Scientist: The target is Endonuclease I, with this sequence: MKKSSAQKAGYRSAFELNLAKSLANNNVSFEYESEKLSYVPKPRVYTPDFYLPDHSVYIEAKGYFDKSDRVKMQLIKEQYPDLDIRIVFLNARNKIYKGSKTSYGDWATRHNFEWAEKNIPADWYKEDG

The starting minibinder is: MENMSRAELLKRAEQSYGSGEFTAKIYSEQYGDLSEEERALYRLLIRRSFARYRAYMRAIAAQ

The predicted pose of the binder on its target:
Amino acid sequence: MKKSSAQKAGYRSAFELNLAKSLANNNVSFEYESEKLSYVPKPRVYTPDFYLPDHSVYIEAKGYFDKSDRVKMQLIKEQYPDLDIRIVFLNARNKIYKGSKTSYGDWATRHNFEWAEKNIPADWYKEDG
Amino acid sequence: MENMSRAELLKRAEQSYGSGEFTAKIYSEQYGDLSEEERALYRLLIRRSFARYRAYMRAIAAQ
Repeated sequence: MKKSSAQKAGYRSAFELNLAKSLANNNVSFEYESEKLSYVPKPRVYTPDFYLPDHSVYIEAKGYFDKSDRVKMQLIKEQYPDLDIRIVFLNARNKIYKGSKTSYGDWATRHNFEWAEKNIPADWYKEDG
Repeated sequence: MENMSRAELLKRAEQSYGSGEFTAKIYSEQYGDLSEEERALYRLLIRRSFARYRAYMRAIAAQ
């Protein structure tokens, strides 16, 4: 199997690599896949894509956001309600399933996740937004 | 909950109730496409959301 440029750089996807480069270019300290969050109903481990320690913000980058992803995020939010977990969608206008009126962004809003599309907004790591 | 303001408890209660309602809507819409395991997970999510709502409301009443 061929390794992508992102995989050679130690990332799971080109989207994640681009986000990491953006953080680095803006001099934001970050950690990639460093935090483990266990969740129920079965003991499972969730590893957010990024953690910004200076801001206590966890960031999940999603290209596709399927049923298992959505159940996981809900369980994590339920079990760690004080953690600040935000989602960056590659395409937030995608629907949660074929024929749905609900986009990924709509879903995230309705479940009270802060979210963005394509890029990590500067106001997530700057004091004045 | 002991150190939360009434305003914060109300906010969390509202969020929990809304999440429960929305999850139930999605569950109903997708029911036929869900496996037995997925159906159980959705029911658990829904149940816990409303239980959390009730817990926040009890905390408000105790103030």

Colleague: All structures and binding effects discussed here are computed predictions, not measurements.

Scientist: Up, down or flat: predicted binding after the binder substitutions E29L, D33Y and E37R?

Colleague: Far down, so we keep the starting design. There, binder Glu29 hydrogen-bonds to target Tyr97, binder Asp33 has a backbone hydrogen bond with target Lys67, and binder Glu37 makes no lasting contact. The mutant has no reliable bound structure, and the blame can't be divided among its substitutions.

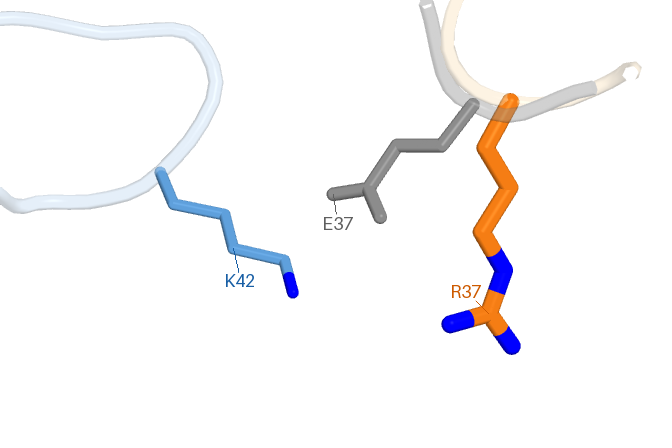
E37R is overlaid on the earlier pose near target Lys42, with the old side chain gray, the new one orange and the target blue. These views use one predicted model apiece and draw its polar contacts as dashes; the text goes by what most predictions agree on, which may be fewer bonds.

Scientist: How does Q30E look for predicted binding?

Colleague: Promising: it improves, making this the current lead. Binder Gln30 rests against target Tyr97. Glutamate keeps that contact, reaches target Lys67 and forms a salt bridge with target Arg70, which also gains a hydrogen bond from binder Tyr42. Adding negative charge with little change in shape probably suits this basic patch.

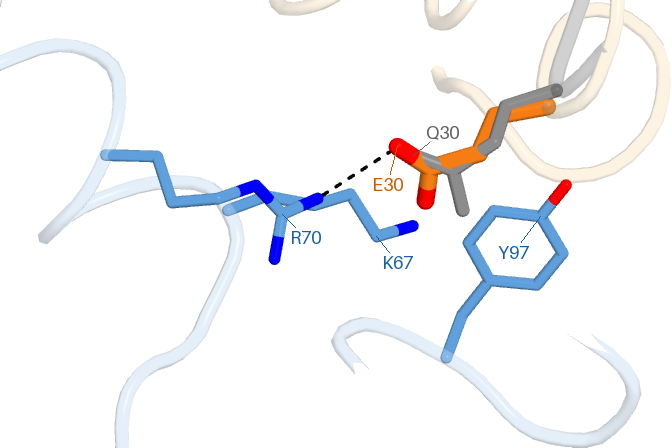
Q30E is shown with target Lys67, Arg70 and Tyr97.

Scientist: Summarise the expected consequence of E38P, L41K and R52D.

Colleague: Greatly reduced binding is predicted, with no trustworthy placement on the target. In the current lead, binder Glu38 and Arg52 form salt bridges with target Lys67 and Glu78 respectively, while binder Leu41 lies against target Pro41 and Val71. A proline in a helix, a charge on a nonpolar patch and a charge reversal could each do harm.

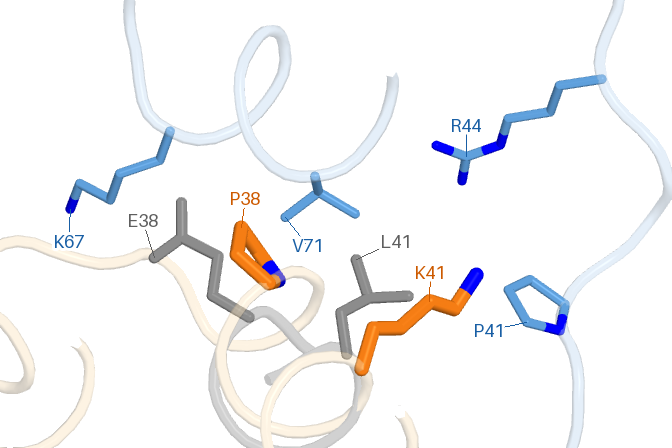
L41K and E38P are overlaid on the earlier pose beside target Pro41, Arg44, Lys67 and Val71.

Scientist: Is L45F harmful or helpful to the modelled complex?

Colleague: Very harmful. Binder Leu45, on the second helix, nestles among target Val71, Gln74 and Leu75, and with phenylalanine no convincing complex emerges. Both are hydrophobic, so the likely problem is the larger, rigid ring.

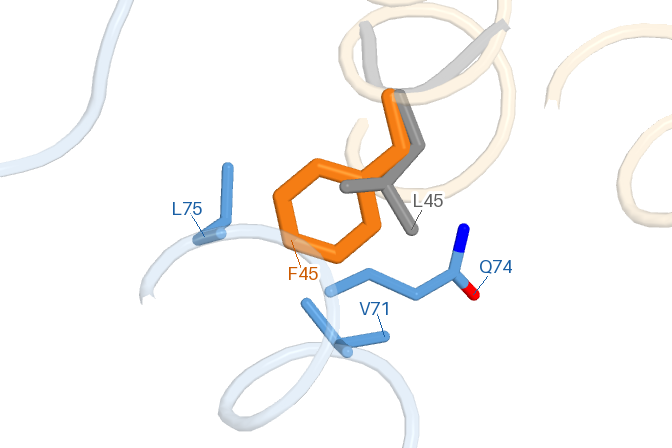
L45F is overlaid on the earlier pose among target Val71, Gln74 and Leu75.

Scientist: What is the impact of R48A on computed binding strength?

Colleague: It increases, and R48A joins Q30E in the current lead. Binder Arg48 forms a salt bridge with target Glu78; alanine gives that up but still touches the residue. Binder Arg52 trades its packing against target Glu78 for target Pro81 while keeping its own salt bridge, and binder Tyr42 loses its hydrogen bond. Perhaps two arginines a helical turn apart crowd one another around a single acid.

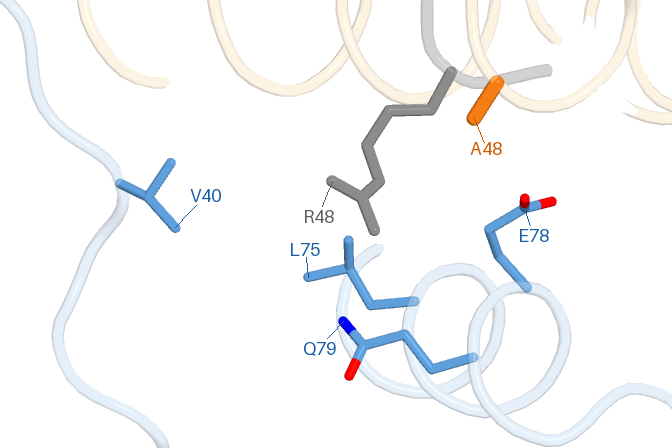
R48A is shown with target Val40, Leu75, Glu78 and Gln79.

Scientist: Do Q15Y, E30W and L45S cost us any predicted binding?

Colleague: Yes, a great deal, and the binder's placement becomes uncertain. They replace binder Gln15 beside target Asn112, remove the acid that pairs with target Arg70, and put a small polar group where leucine meets target Val71 and Leu75. Any of these could contribute.

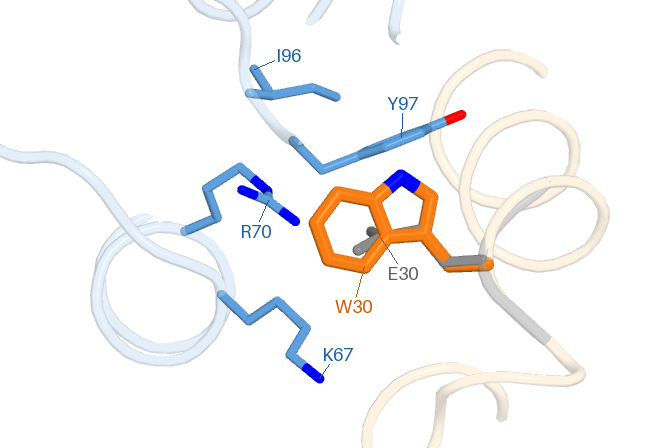
E30W is overlaid on the earlier pose with target Lys67, Arg70, Ile96 and Tyr97.

Scientist: Is modelled binding up, down or flat after I60L?

Colleague: About flat, so the current lead stays. Neither side chain makes a lasting target contact from this end of the binder's second helix.

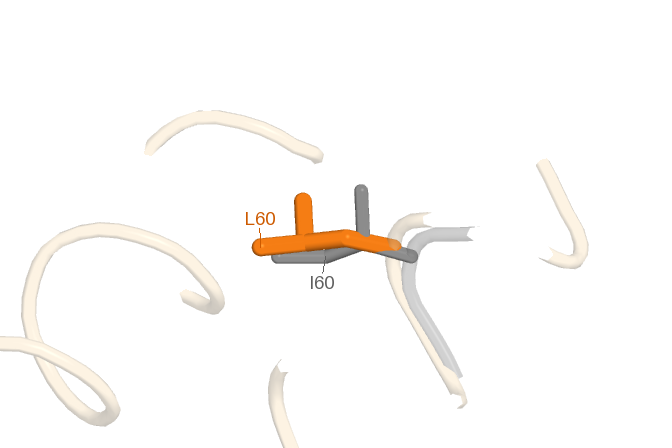
I60L is shown with no target residue close enough to draw.

Scientist: How do S28E and R52K look?

Colleague: Poor; predicted binding deteriorates. Binder position 28 has no stable contact either way. Lysine at 52 keeps arginine's salt bridge to target Glu78 and the hydrogen bond to its backbone, but leans on that residue instead of target Pro81, and binder Ala48 loses its contact. Charge alone may not be enough here, though S28E could share the blame.

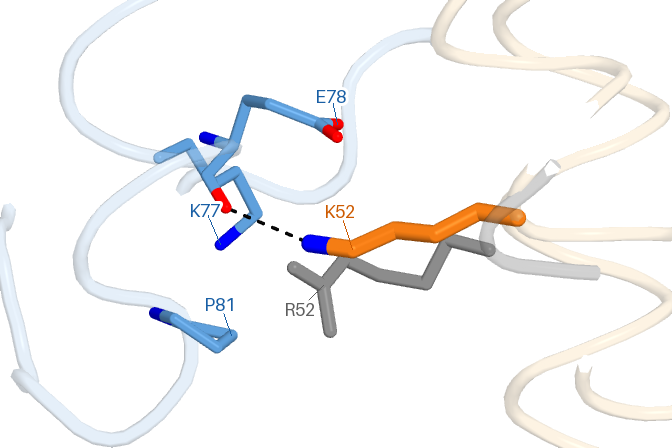
R52K is shown with target Lys77, Glu78 and Pro81.

Scientist: Sum up what F22R, I26D and A51S do to binding.

Colleague: They greatly reduce it in the prediction, leaving no dependable bound arrangement. On the first helix, binder Phe22 normally lies against target Trp107, Arg110 and His111, and binder Ile26 against target Ile96. Putting charges in place of these hydrophobic groups probably matters more than changing binder Ala51, which has no regular partner.

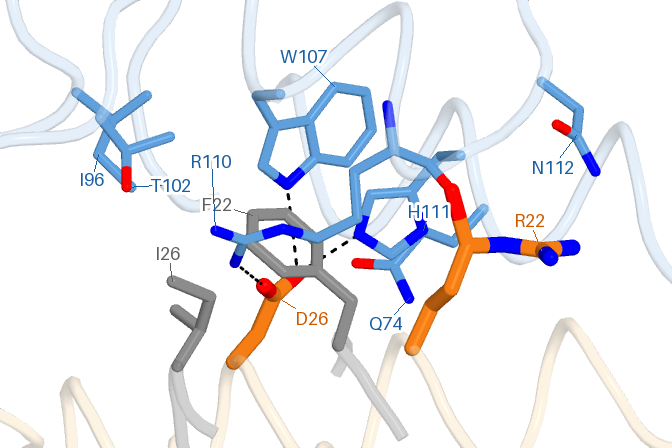
F22R and I26D are shown with target Gln74, Ile96, Thr102, Trp107, Arg110, His111 and Asn112.

Scientist: Are Q15E, R52K and A62E predicted to harm or help?

Colleague: To harm. Binder position 15 still touches target Asn112, position 62 stays unengaged, and Lys52 again keeps target Glu78 but misses target Pro81. Two poorer mutants sharing R52K suggest arginine is preferable, although neither isolates it.

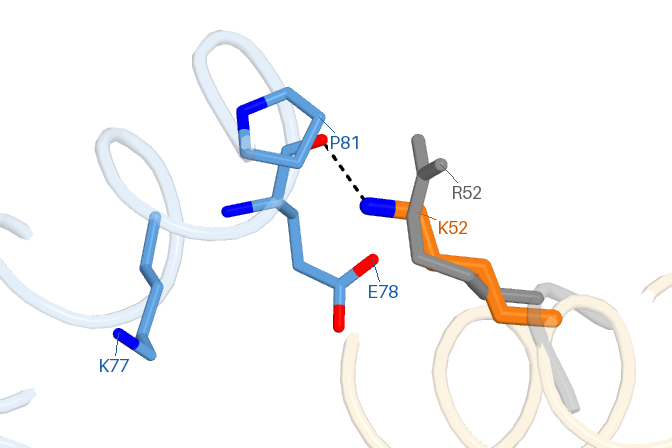
R52K appears beside target Lys77, Glu78 and Pro81.

Scientist: Identify the impact of E30L and E38W on expected binding strength.

Colleague: It decreases sharply, and no credible docking remains. Binder Glu30 and Glu38 pair with target Arg70 and Lys67 respectively. Hydrophobic replacements can't make those salt bridges, which plausibly leaves the basic patch poorly matched.

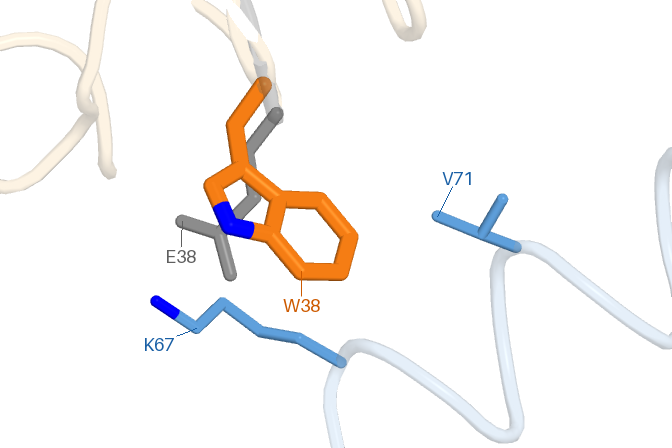
E38W is overlaid on the earlier pose near target Lys67 and Val71.

Scientist: Does A51K cost us anything?

Colleague: No real cost; predicted binding holds, and the current lead is unchanged. Neither alanine nor lysine engages the target from this spot on the second helix, which probably explains the tolerance.

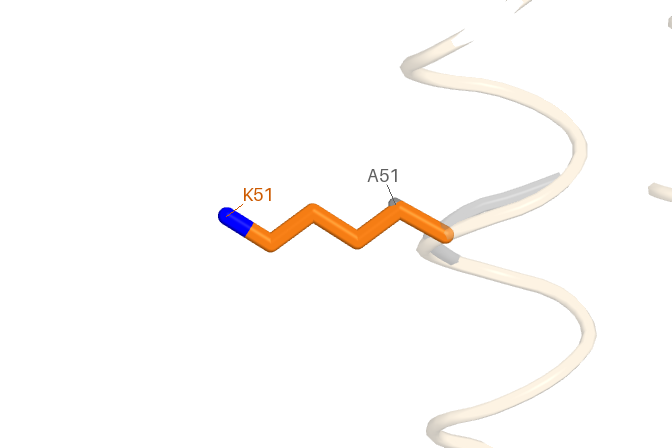
A51K is shown with no target residue in drawing range.

Scientist: Up, down or flat for Q15L, F22A and E30I?

Colleague: Predicted binding is far down, with no well-defined complex. The binder gives up its amide beside target Asn112, its ring against target Trp107 and its charge opposite target Arg70. Their separate costs can't be read from this mutant.

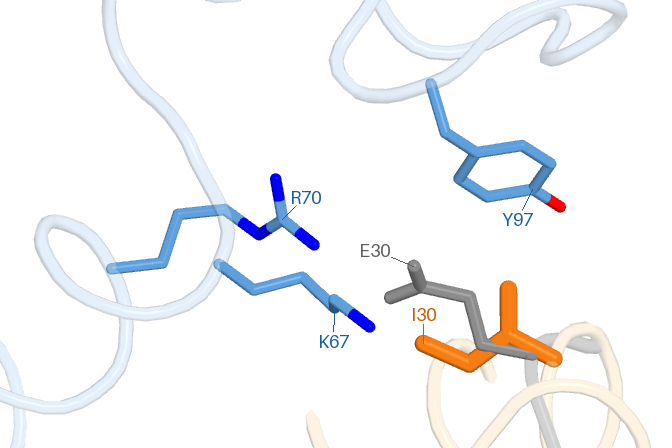
E30I is overlaid on the earlier pose with target Lys67, Arg70 and Tyr97.

Scientist: How does I26H look for binding?

Colleague: Very poor; it is predicted to deteriorate steeply. Histidine keeps isoleucine's contact with target Ile96, adds target Tyr97 and Thr102, and hydrogen-bonds to the latter, which binder Phe22 now touches too. However, binder Glu30 loses target Lys67, and binder Arg52 loses target Pro81. Burying a polar ring may cost more than the new contacts repay.

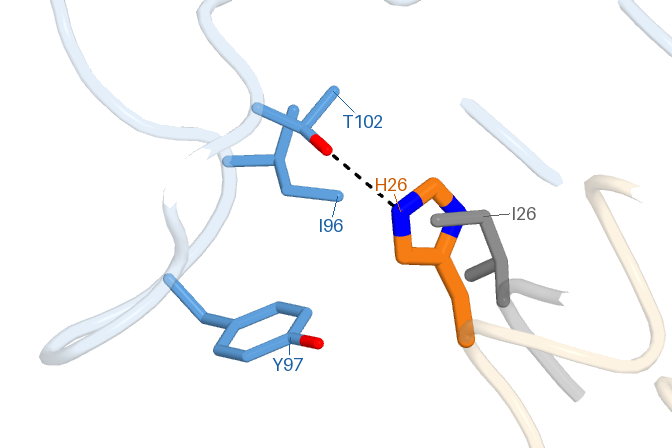
I26H is shown with target Ile96, Tyr97 and Thr102.

Scientist: Summarise the consequence of Q15S.

Colleague: Reduced binding, as modelled. Binder Gln15 packs against target Asn112, whereas serine hydrogen-bonds to it, and binder Arg52 slips off target Pro81. The longer side chain's packing seems worth more than the new bond.

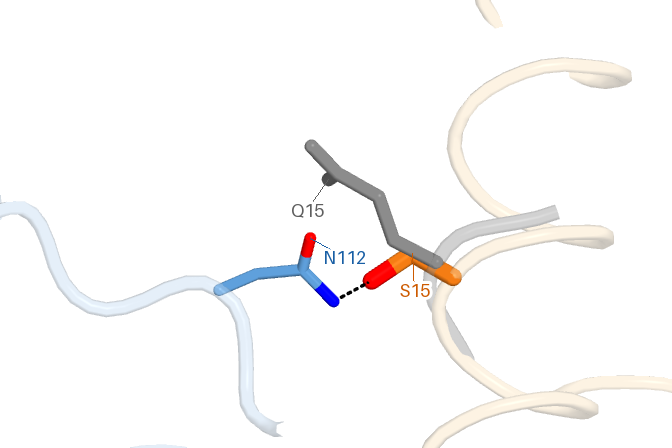
Q15S is shown with target Asn112.

Scientist: Is N3D harmful or helpful to the predicted complex?

Colleague: Neither; it is roughly neutral and isn't kept. Position 3 sits in a loop near the binder's N-terminus, with no persistent target contact before or after.

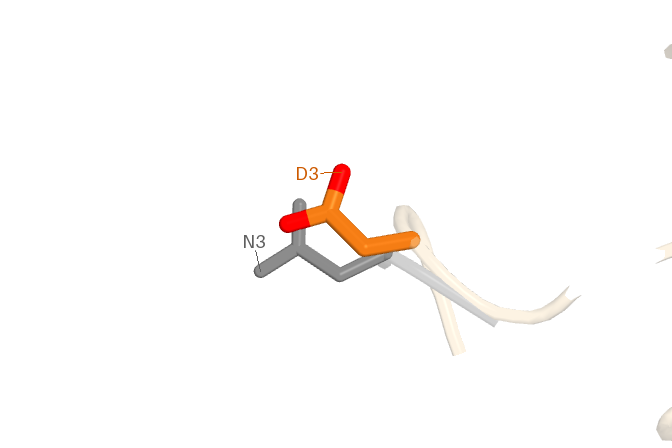
N3D is shown without target residues, none being close enough to draw.

Scientist: What does E29L alone do to computed binding strength?

Colleague: It decreases greatly, and the binder can't be placed reliably. Leucine cannot reproduce the hydrogen bond from binder Glu29 to target Tyr97, so that bond appears important. This substitution could be enough to explain the first mutant's result.

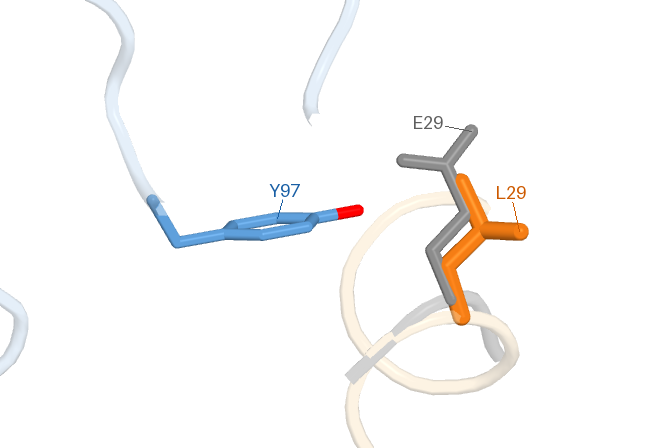
E29L is overlaid on the earlier pose beside target Tyr97.

Scientist: Do S16V, A55E and I60L cost us any binding?

Colleague: No, they gain predicted binding, and all three enter the current lead. None of these helical positions holds a target contact before or after. Binder Phe22 picks up target Thr102 while binder Arg52 loses target Pro81, which doesn't clearly explain the gain. Since I60L alone is neutral, the other substitutions or the combination probably account for it.

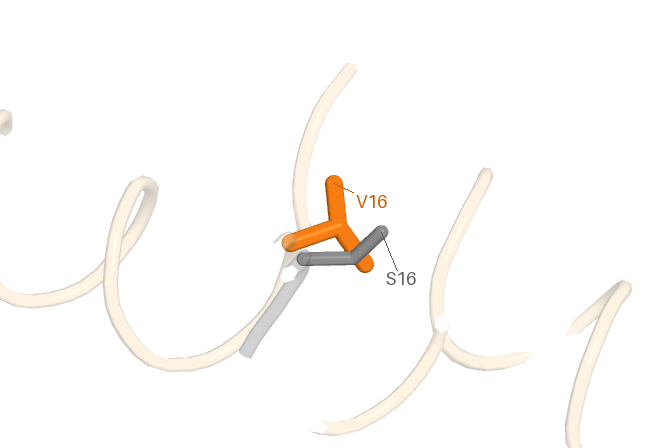
S16V is shown with no target residue near enough to include.

Scientist: Up, down or flat: predicted binding after L34F and A40R?

Colleague: Up, and both join the current lead. In the binder's connecting loop, Phe34 lies against target Lys67 as leucine does, perhaps offering the lysine's hydrocarbon chain a broader face. Binder Arg40 only grazes target Pro41, where alanine has no lasting contact. Binder Tyr42 gains target Val71, and binder Glu30 loses target Lys67. Neither substitution can be credited alone.

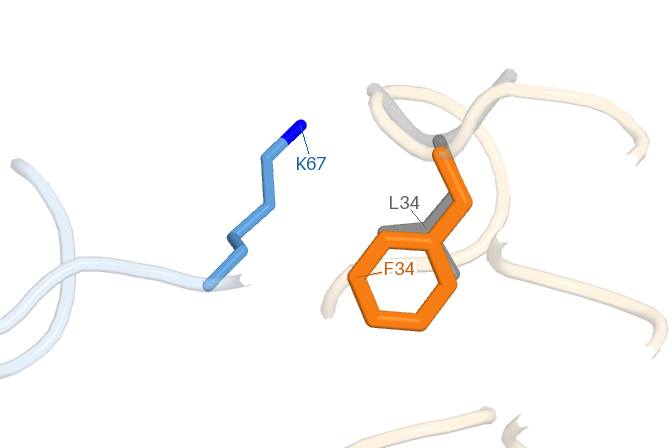
L34F is shown with target Lys67.

Scientist: Which design comes out best overall?

Colleague: The one carrying S16V, Q30E, L34F, A40R, R48A, A55E and I60L. It is predicted to bind far better than the start, with a confidently modelled interface. Its sequence is: MENMSRAELLKRAEQVYGSGEFTAKIYSEEYGDFSEEERRLYRLLIRASFARYREYMRALAAQ

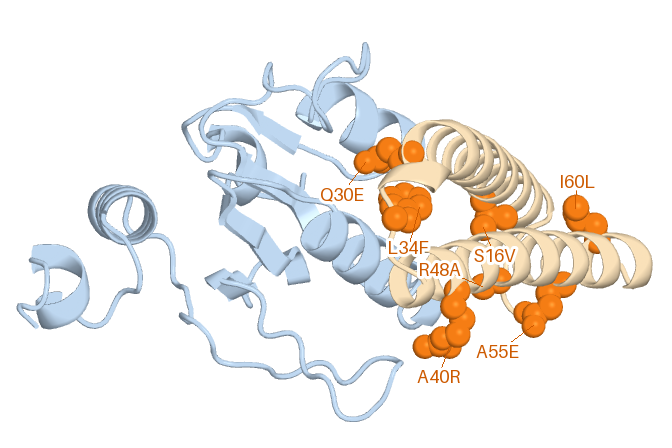
The whole final complex shows the target in pale blue and the binder in pale orange, with side chains that differ from the start as orange spheres.

Scientist: So what does this target want from a binder?

Colleague: The predictions favor well-fitted hydrophobic side chains: binder Phe22 against target Trp107 and its neighbours, binder Ile26 on target Ile96, and binder Leu41 and Leu45 around target Val71. Single substitutions argue against histidine at 26 and phenylalanine at 45, while the evidence for 22 and 41 comes from combined changes.

They also favor acids at binder positions 29, 30 and 38, facing target Tyr97, Arg70 and Lys67 respectively, with a hydrophobic side chain at 34 beside that lysine. Target Glu78 seems best served by binder Arg52 with a small residue at 48, and target Asn112 by binder Gln15 rather than serine.

Binder positions 3, 51 and 60 tolerate the single substitutions tried. The predictions discourage replacing the interface acids with hydrophobic residues, putting charges into the nonpolar contacts, and assuming that an extra hydrogen bond or salt bridge means tighter binding.